# Editing a minibinder against a YbaB/EbfC protein

The target was a YbaB/EbfC family nucleoid-associated protein from the Patescibacteria group.

Target sequence: MFDQLKQLAKLKNIQDSLAKEKKEVVMEGVRVVVNGRMEIEEIILNPDLDSARQAEALKKCINSAFLQVQRDLAGKMFSSGIGI

Starting binder: DDEEELEEIVREVVAIVRRARVRFLLRLASRGLRSGDSNIRRFALFLLMLLLSPSSKPVRYRVANDDDHDEEVEEEDEDDEERAVVRAIIRLLA

Predicted starting complex, target first:
Amino acid sequence: MFDQLKQLAKLKNIQDSLAKEKKEVVMEGVRVVVNGRMEIEEIILNPDLDSARQAEALKKCINSAFLQVQRDLAGKMFSSGIGI
Amino acid sequence: DDEEELEEIVREVVAIVRRARVRFLLRLASRGLRSGDSNIRRFALFLLMLLLSPSSKPVRYRVANDDDHDEEVEEEDEDDEERAVVRAIIRLLA
């Protein structure tokens, strides 16, 4: 019972910590910021790109940022199993 | 109209990204729930909790060199379906 409350508090702290972690990727003047919860926080578009290039650059930025967060999340889960 | 077209690009990309996020988190949690290690199973439940937690902020976007303001993209209809899947999984675990 008490261990469940303690674990809930720990998970809340982990969630807050993830929300503060940021990954920033810039490609072709397009900037994307993603947090550790795998959520997009900010997109800065490049006014010099046409719509097709803008969409492609944005897709590349997000894919790159998401891969980093995915690795971080999988790593955190694996580490919890070995006690690291 | 450039501004409207840019907003549509952002909406489309955000929708694609939200679906990818749900898919990844569900896949990772599913792997974790099958682990014999209780710490990994707890982290898998945490990943499911992330899917149910509201985002801390809406997605903001702006165009470089626009000093005044960002704009926001709100969540769309796909959120209801994703949440229904997550609720069903959590019911199975309760």

Every structure and outcome below was computed, not measured.

## The strand and the first helix

Step 1 paired P58E with Y61F, which appeared detrimental to predicted binding. The binder's strand residue 61 still rested on target Ile43 and Leu45 without its hydroxyl, and Glu58, replacing a loop proline, only grazed target Glu41. Binder Glu5 and Ile9 lost packing against the target, though why was unclear. The starting binder remained the current lead.

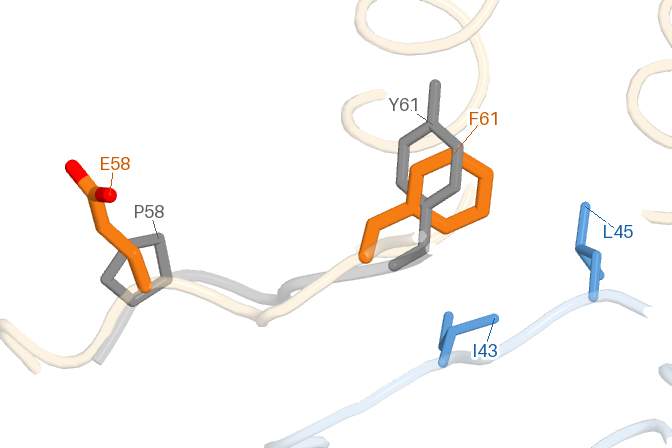
Y61F and P58E near target Ile43 and Leu45, with old side chains gray, new ones orange and target residues blue. The close-ups each come from a single predicted structure, whose polar contacts are dashed; the discussion ignores those that don't recur across predictions.

In step 2, the L6V and F24D variant was predicted to bind far less tightly than the current lead. It could not be placed reliably on the target. In the binder's first helix, Leu6 had touched target Leu45 and Gln54, while Phe24 had covered target Met38, Gln70 and Leu73. A charge probably suited that largely nonpolar patch poorly, although the shorter Val6 may have contributed.

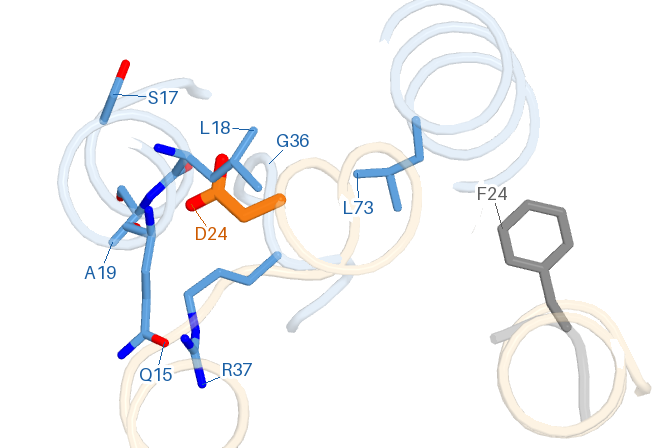
F24D, laid onto the earlier design's pose, with target residues including Leu18, Arg37 and Leu73.

Step 3's variant, L6I with R60K, was modelled to be as good a binder as the current lead, which stayed. Binder Ile6 only brushed target Leu45. Lys60 kept the strand's backbone hydrogen bonding to target Ile43 and extended it to Glu41. Such bonds need no particular side chain, which may explain the tolerance.

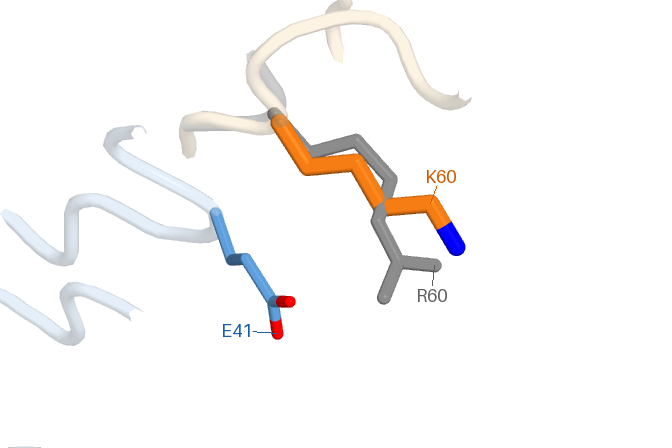
R60K beside target Glu41.

Step 4 tried L6F and S56P, and was no different from the current lead in predicted binding. Binder Phe6 kept target Leu45 and traded Gln54 for Pro47, while the loop's Pro56 gave up a faint contact with target Glu39. Position 6 seemed to accept several large hydrophobic shapes. Neither edit was retained.

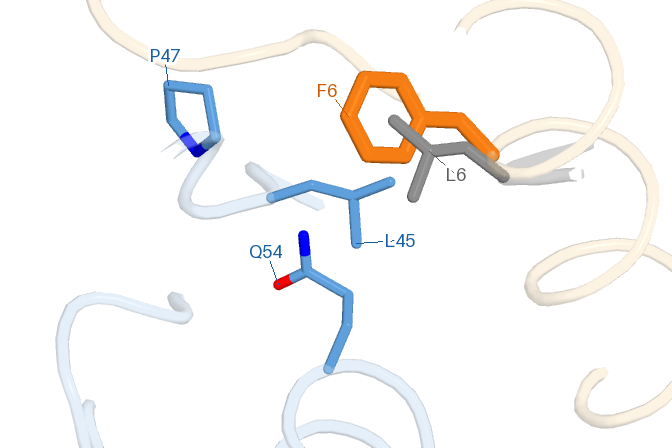
L6F with target Leu45, Pro47 and Gln54.

With R21L and V63L in place at step 5, computed binding was much weaker than for the current lead. In the first helix, binder Arg21 had hydrogen-bonded to the backbone of target Arg37 and Met38 and formed a salt bridge with Glu39. Leucine could only pack, against target Met38 and Phe66. Binder Leu63 added target Leu45 to its Pro47 contact, so the lost polar bonds were the likelier cause.

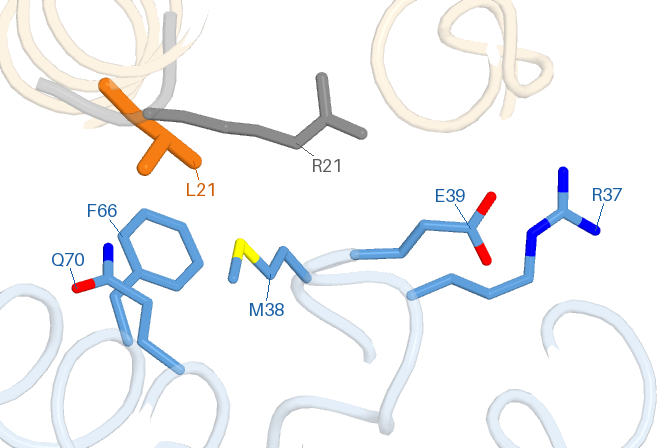
R21L with target Arg37, Met38, Glu39 and Phe66.

## Across the two helices

Step 6 combined D37S and F43M, which appeared to harm predicted binding. In the binder's second helix, Phe43 had lain against target Lys76 and Met77, whereas methionine held only Met77. Loop residue 37 also let go of target Gly81. Either loss could have mattered.

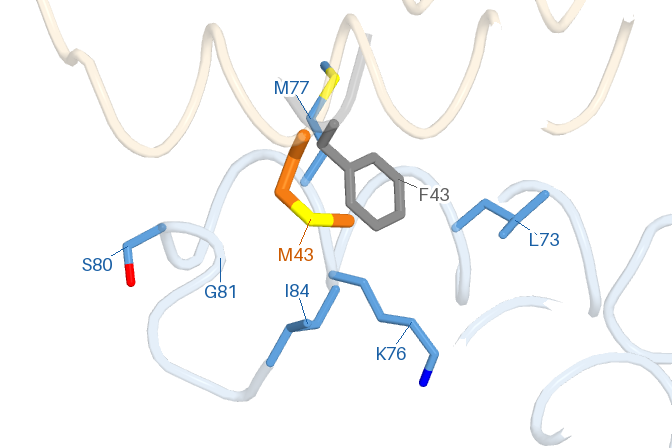
F43M with target Leu73, Lys76 and Met77.

The F43I and L47A variant of step 7 was expected to bind far less tightly than the current lead. Binder Ile43 reached target Met77 and Gly83 but not Lys76, and Ala47 lost leucine's light touch on target Leu73 and Met77. Binder Leu28 also left target Leu73 and Ala74, suggesting that the smaller side chains disturbed neighboring packing.

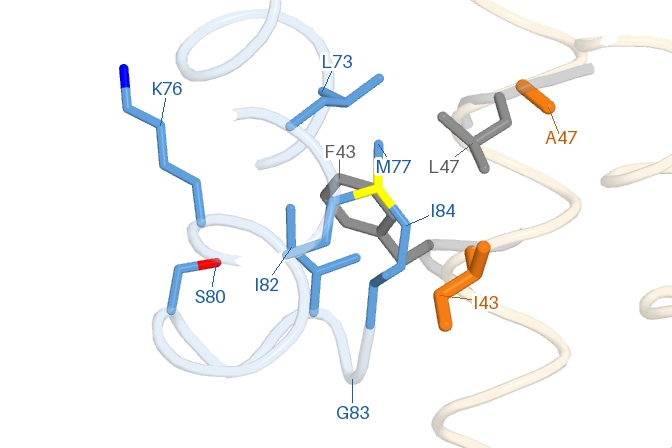
F43I and L47A with target Leu73, Lys76, Met77 and Gly83.

In step 8, R21K with R42P made a much worse predicted binder than the current lead. Binder Lys21 kept the positive charge and touched target Met38, but reproduced none of arginine's polar bonds, perhaps because its tip is less suited to bonding several partners. Pro42 confounded the comparison: it lost a faint contact with target Gln7, and proline can distort a helix.

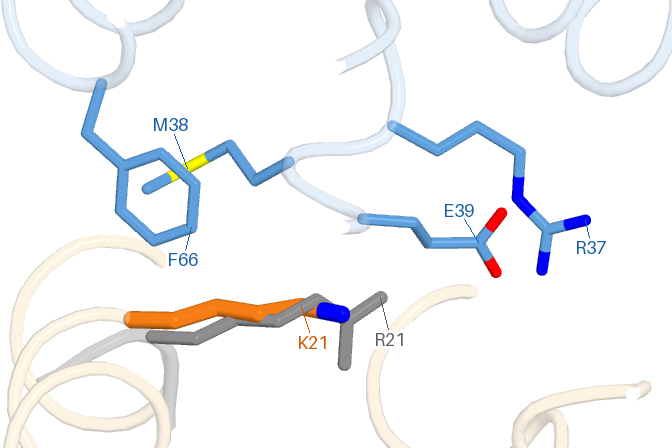
R21K with target Arg37, Met38 and Glu39.

Step 9's F43I and S56K variant was a far weaker binder than the current lead in the prediction. Binder Ile43 held only target Met77, and Lys56 made no lasting contact. Again binder Leu28 slipped off target Leu73 and Ala74, and Arg21 lost its salt bridge. Since position 56 had tolerated proline in step 4, suspicion fell on the missing ring.

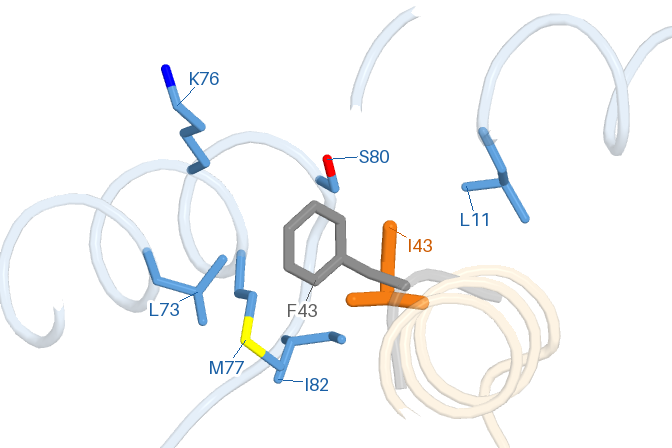
F43I with target Leu73, Lys76 and Met77.

With I9V and L50I in step 10, modelled binding was weaker than for the current lead. Binder Val9, in the first helix, kept target Ala55 but lost Ser51. Ile50, in the second, kept target Arg37 but lost Gln15. Both replacements branch close to the backbone and may have lacked the necessary reach.

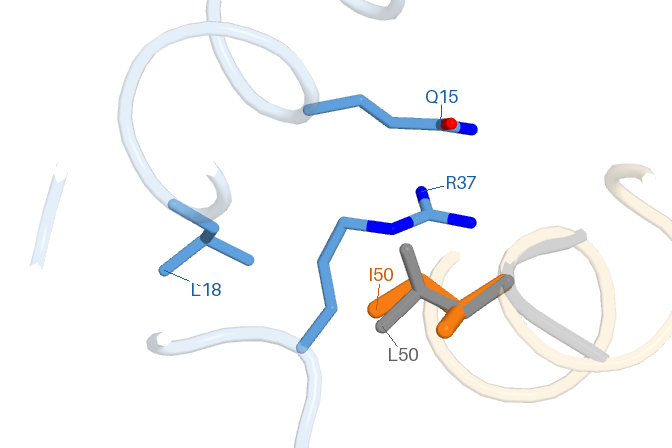
L50I with target Gln15, Leu18 and Arg37.

Step 11 brought L6A and R21E, which appeared severely detrimental to predicted binding. No dependable binding pose emerged. In the old arrangement, binder Glu21 would have faced target Glu39 and backbone oxygens, offering repulsion where arginine had donated hydrogen bonds. Ala6 also removed most of the side chain that had met target Leu45, so the blame could not be divided.

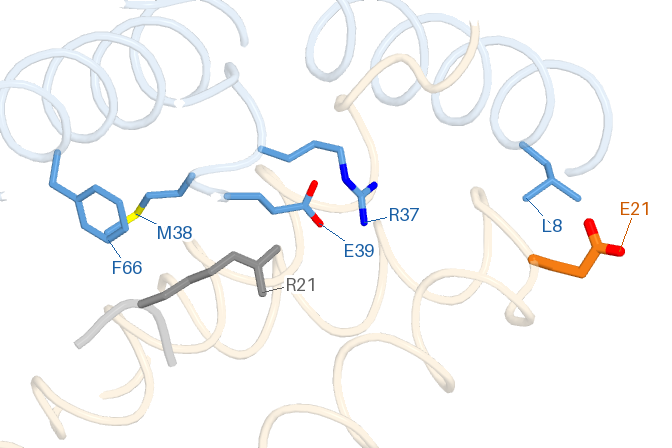
R21E, laid onto the earlier design's pose, with target Arg37, Met38 and Glu39.

In step 12, the I9M and Y61L variant was predicted to bind about as tightly as the current lead, and was not kept. Binder Met9 retained target Ala55 but not Ser51, and Leu61 still covered target Ile43 and Leu45. An aromatic ring thus seemed dispensable at 61. Even losing the hydrogen bond from binder Glu5 to target Ser51 brought no evident net cost.

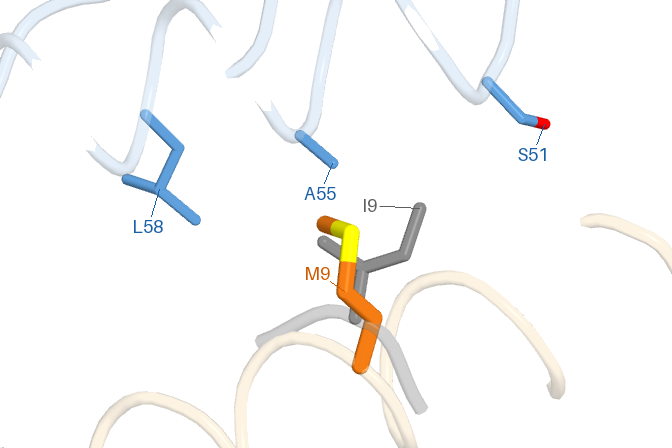
I9M with target Ser51, Ala55 and Leu58.

Step 13 joined I40A to F43I, giving a far poorer modelled binder than the current lead. Binder Ile40 had packed against target Met77 and Gly81, but alanine made no lasting contact, and Ile43 again missed target Lys76. Together the edits probably left too little nonpolar bulk around target Met77.

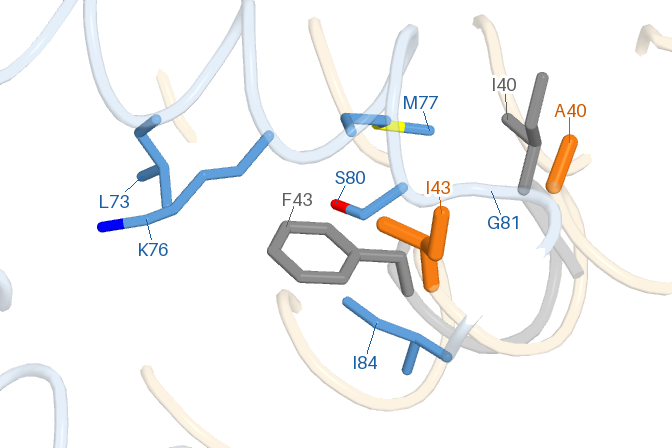
F43I and I40A with target Lys76, Met77 and Gly81.

The step 14 variant, F43I with S53K, was computed to be a much weaker binder than the current lead. Binder Ile43 once more held only target Met77, while the loop's Lys53 put a positive charge near target Arg37, where serine had made only light contact. F43I was never tried alone, but large predicted losses with four different partners strongly implicated it.

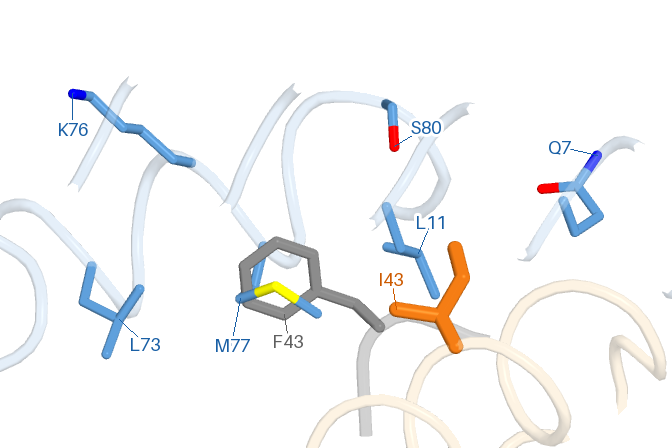
F43I with target Leu73, Lys76, Met77 and Ser80.

With V10L and L28M at step 15, predicted binding was weaker than for the current lead. In the first helix, binder residue 10 switched from target Leu45 to Ile43, while Met28 preserved leucine's contacts with target Leu73, Ala74 and Met77. These modest changes did not clearly explain the decline.

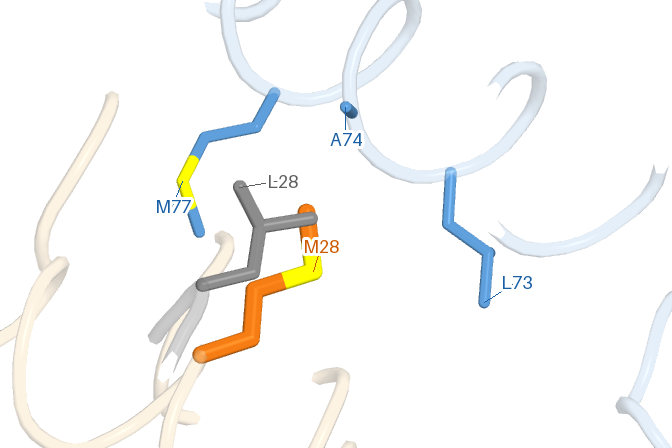
L28M with target Leu73, Ala74 and Met77.

## Around the loop and the first helix

Step 16 introduced M49S and V59T, which appeared beneficial to predicted binding. In the second helix, binder Met49 had merely grazed target Leu11 and Gln15, whereas serine hydrogen-bonded to Gln15. The loop's Thr59, similar in shape to valine, lost target Ile43 but kept Ile40 and bonded to its backbone. Binder Pro54 and Ser56 gained hydrogen bonds to target Arg37 and Asn35, respectively. This richer polar network plausibly explained the gain, and the variant became the current lead.

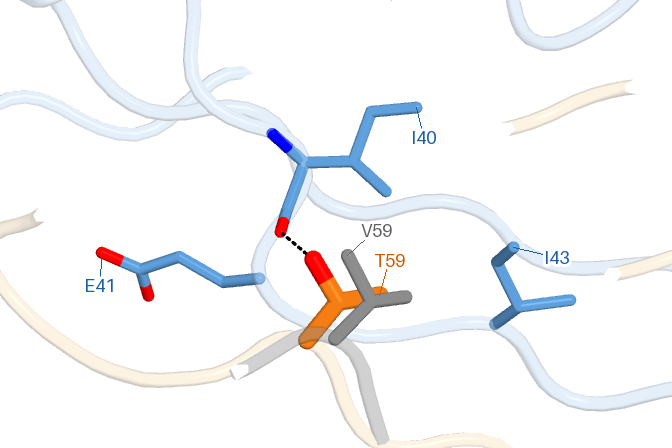
V59T with target Ile40, Glu41 and Ile43.

In step 17, adding V17A and S49D gave a variant expected to bind more tightly than the current lead, which it replaced. Binder Asp49 kept the hydrogen bond to target Gln15, possibly as a stronger acceptor. Ala17, in the first helix, retained target Phe66 but lost Ile40 and Ile62. A like-charge encounter between binder Lys57 and target Lys22 also disappeared. That relief may have helped, but neither edit could be credited alone.

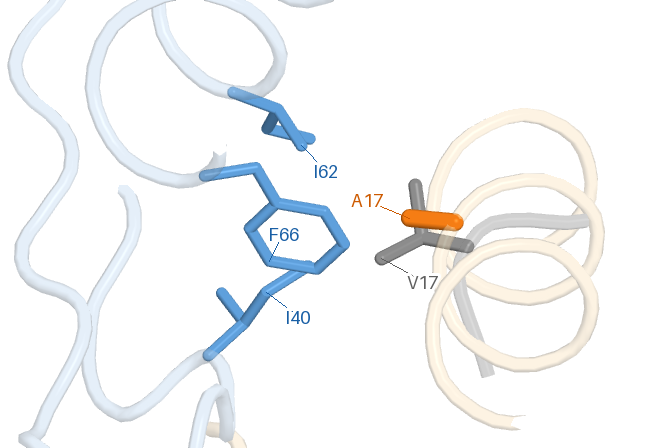
V17A with target Ile40, Ile62 and Phe66.

Step 18's I16Y and D79N variant was as good a predicted binder as the current lead, and was not adopted. Neither binder position, in the first and third helices, touched the target consistently before or after, which probably explained the indifference.

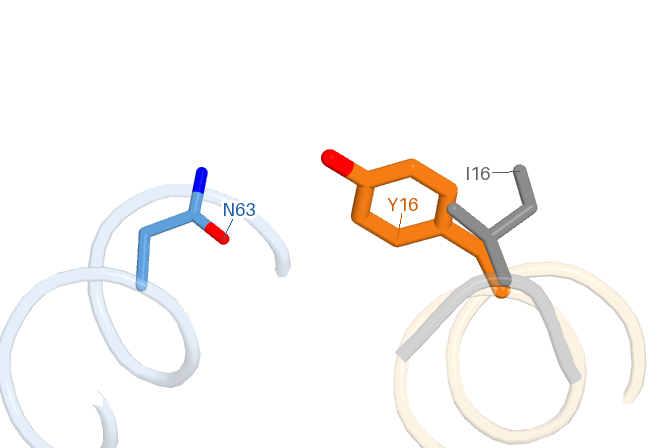
I16Y near target Asn63.

## The interface as a whole

The best design came from step 17 and carried V17A, M49D and V59T. Its predicted binding was far better than that of the starting binder, and its interface was modelled with confidence.

Final binder: DDEEELEEIVREVVAIARRARVRFLLRLASRGLRSGDSNIRRFALFLLDLLLSPSSKPTRYRVANDDDHDEEVEEEDEDDEERAVVRAIIRLLA

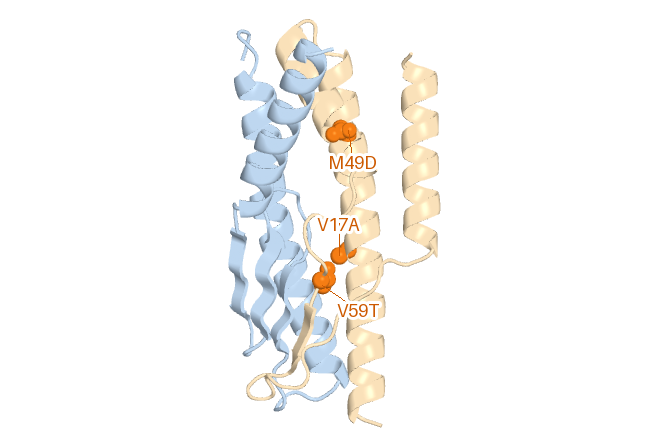
The final complex, with the target pale blue, the binder pale orange and side chains differing from the start as orange spheres.

The predictions favored a binder with broad nonpolar coverage of the target's helices: Phe43, Ile40 and Leu28 around target Met77, Phe24 on target Met38 and Gln70, and Phe46 and Leu50 near target Gln15. Along the target's strand, they favored keeping backbone pairing through binder residues 60, 62 and 64. Binder positions 6, 9 and 61 accepted some alternative hydrophobic side chains, and alanine sufficed at 17.

Among polar groups, the predictions favored binder Arg21 against the backbone of target Arg37 and Met38, even though its salt bridge was absent from the final model. They also favored serine or aspartate at 49 for target Gln15, and threonine at 59 for the backbone of target Ile40.

Since edits came in pairs, the warnings remained inferences: avoid replacing the binder's Arg21 or Phe43, shrinking its side chains around target Met77, putting a negative charge at 24, or adding lysine at 53 beside target Arg37.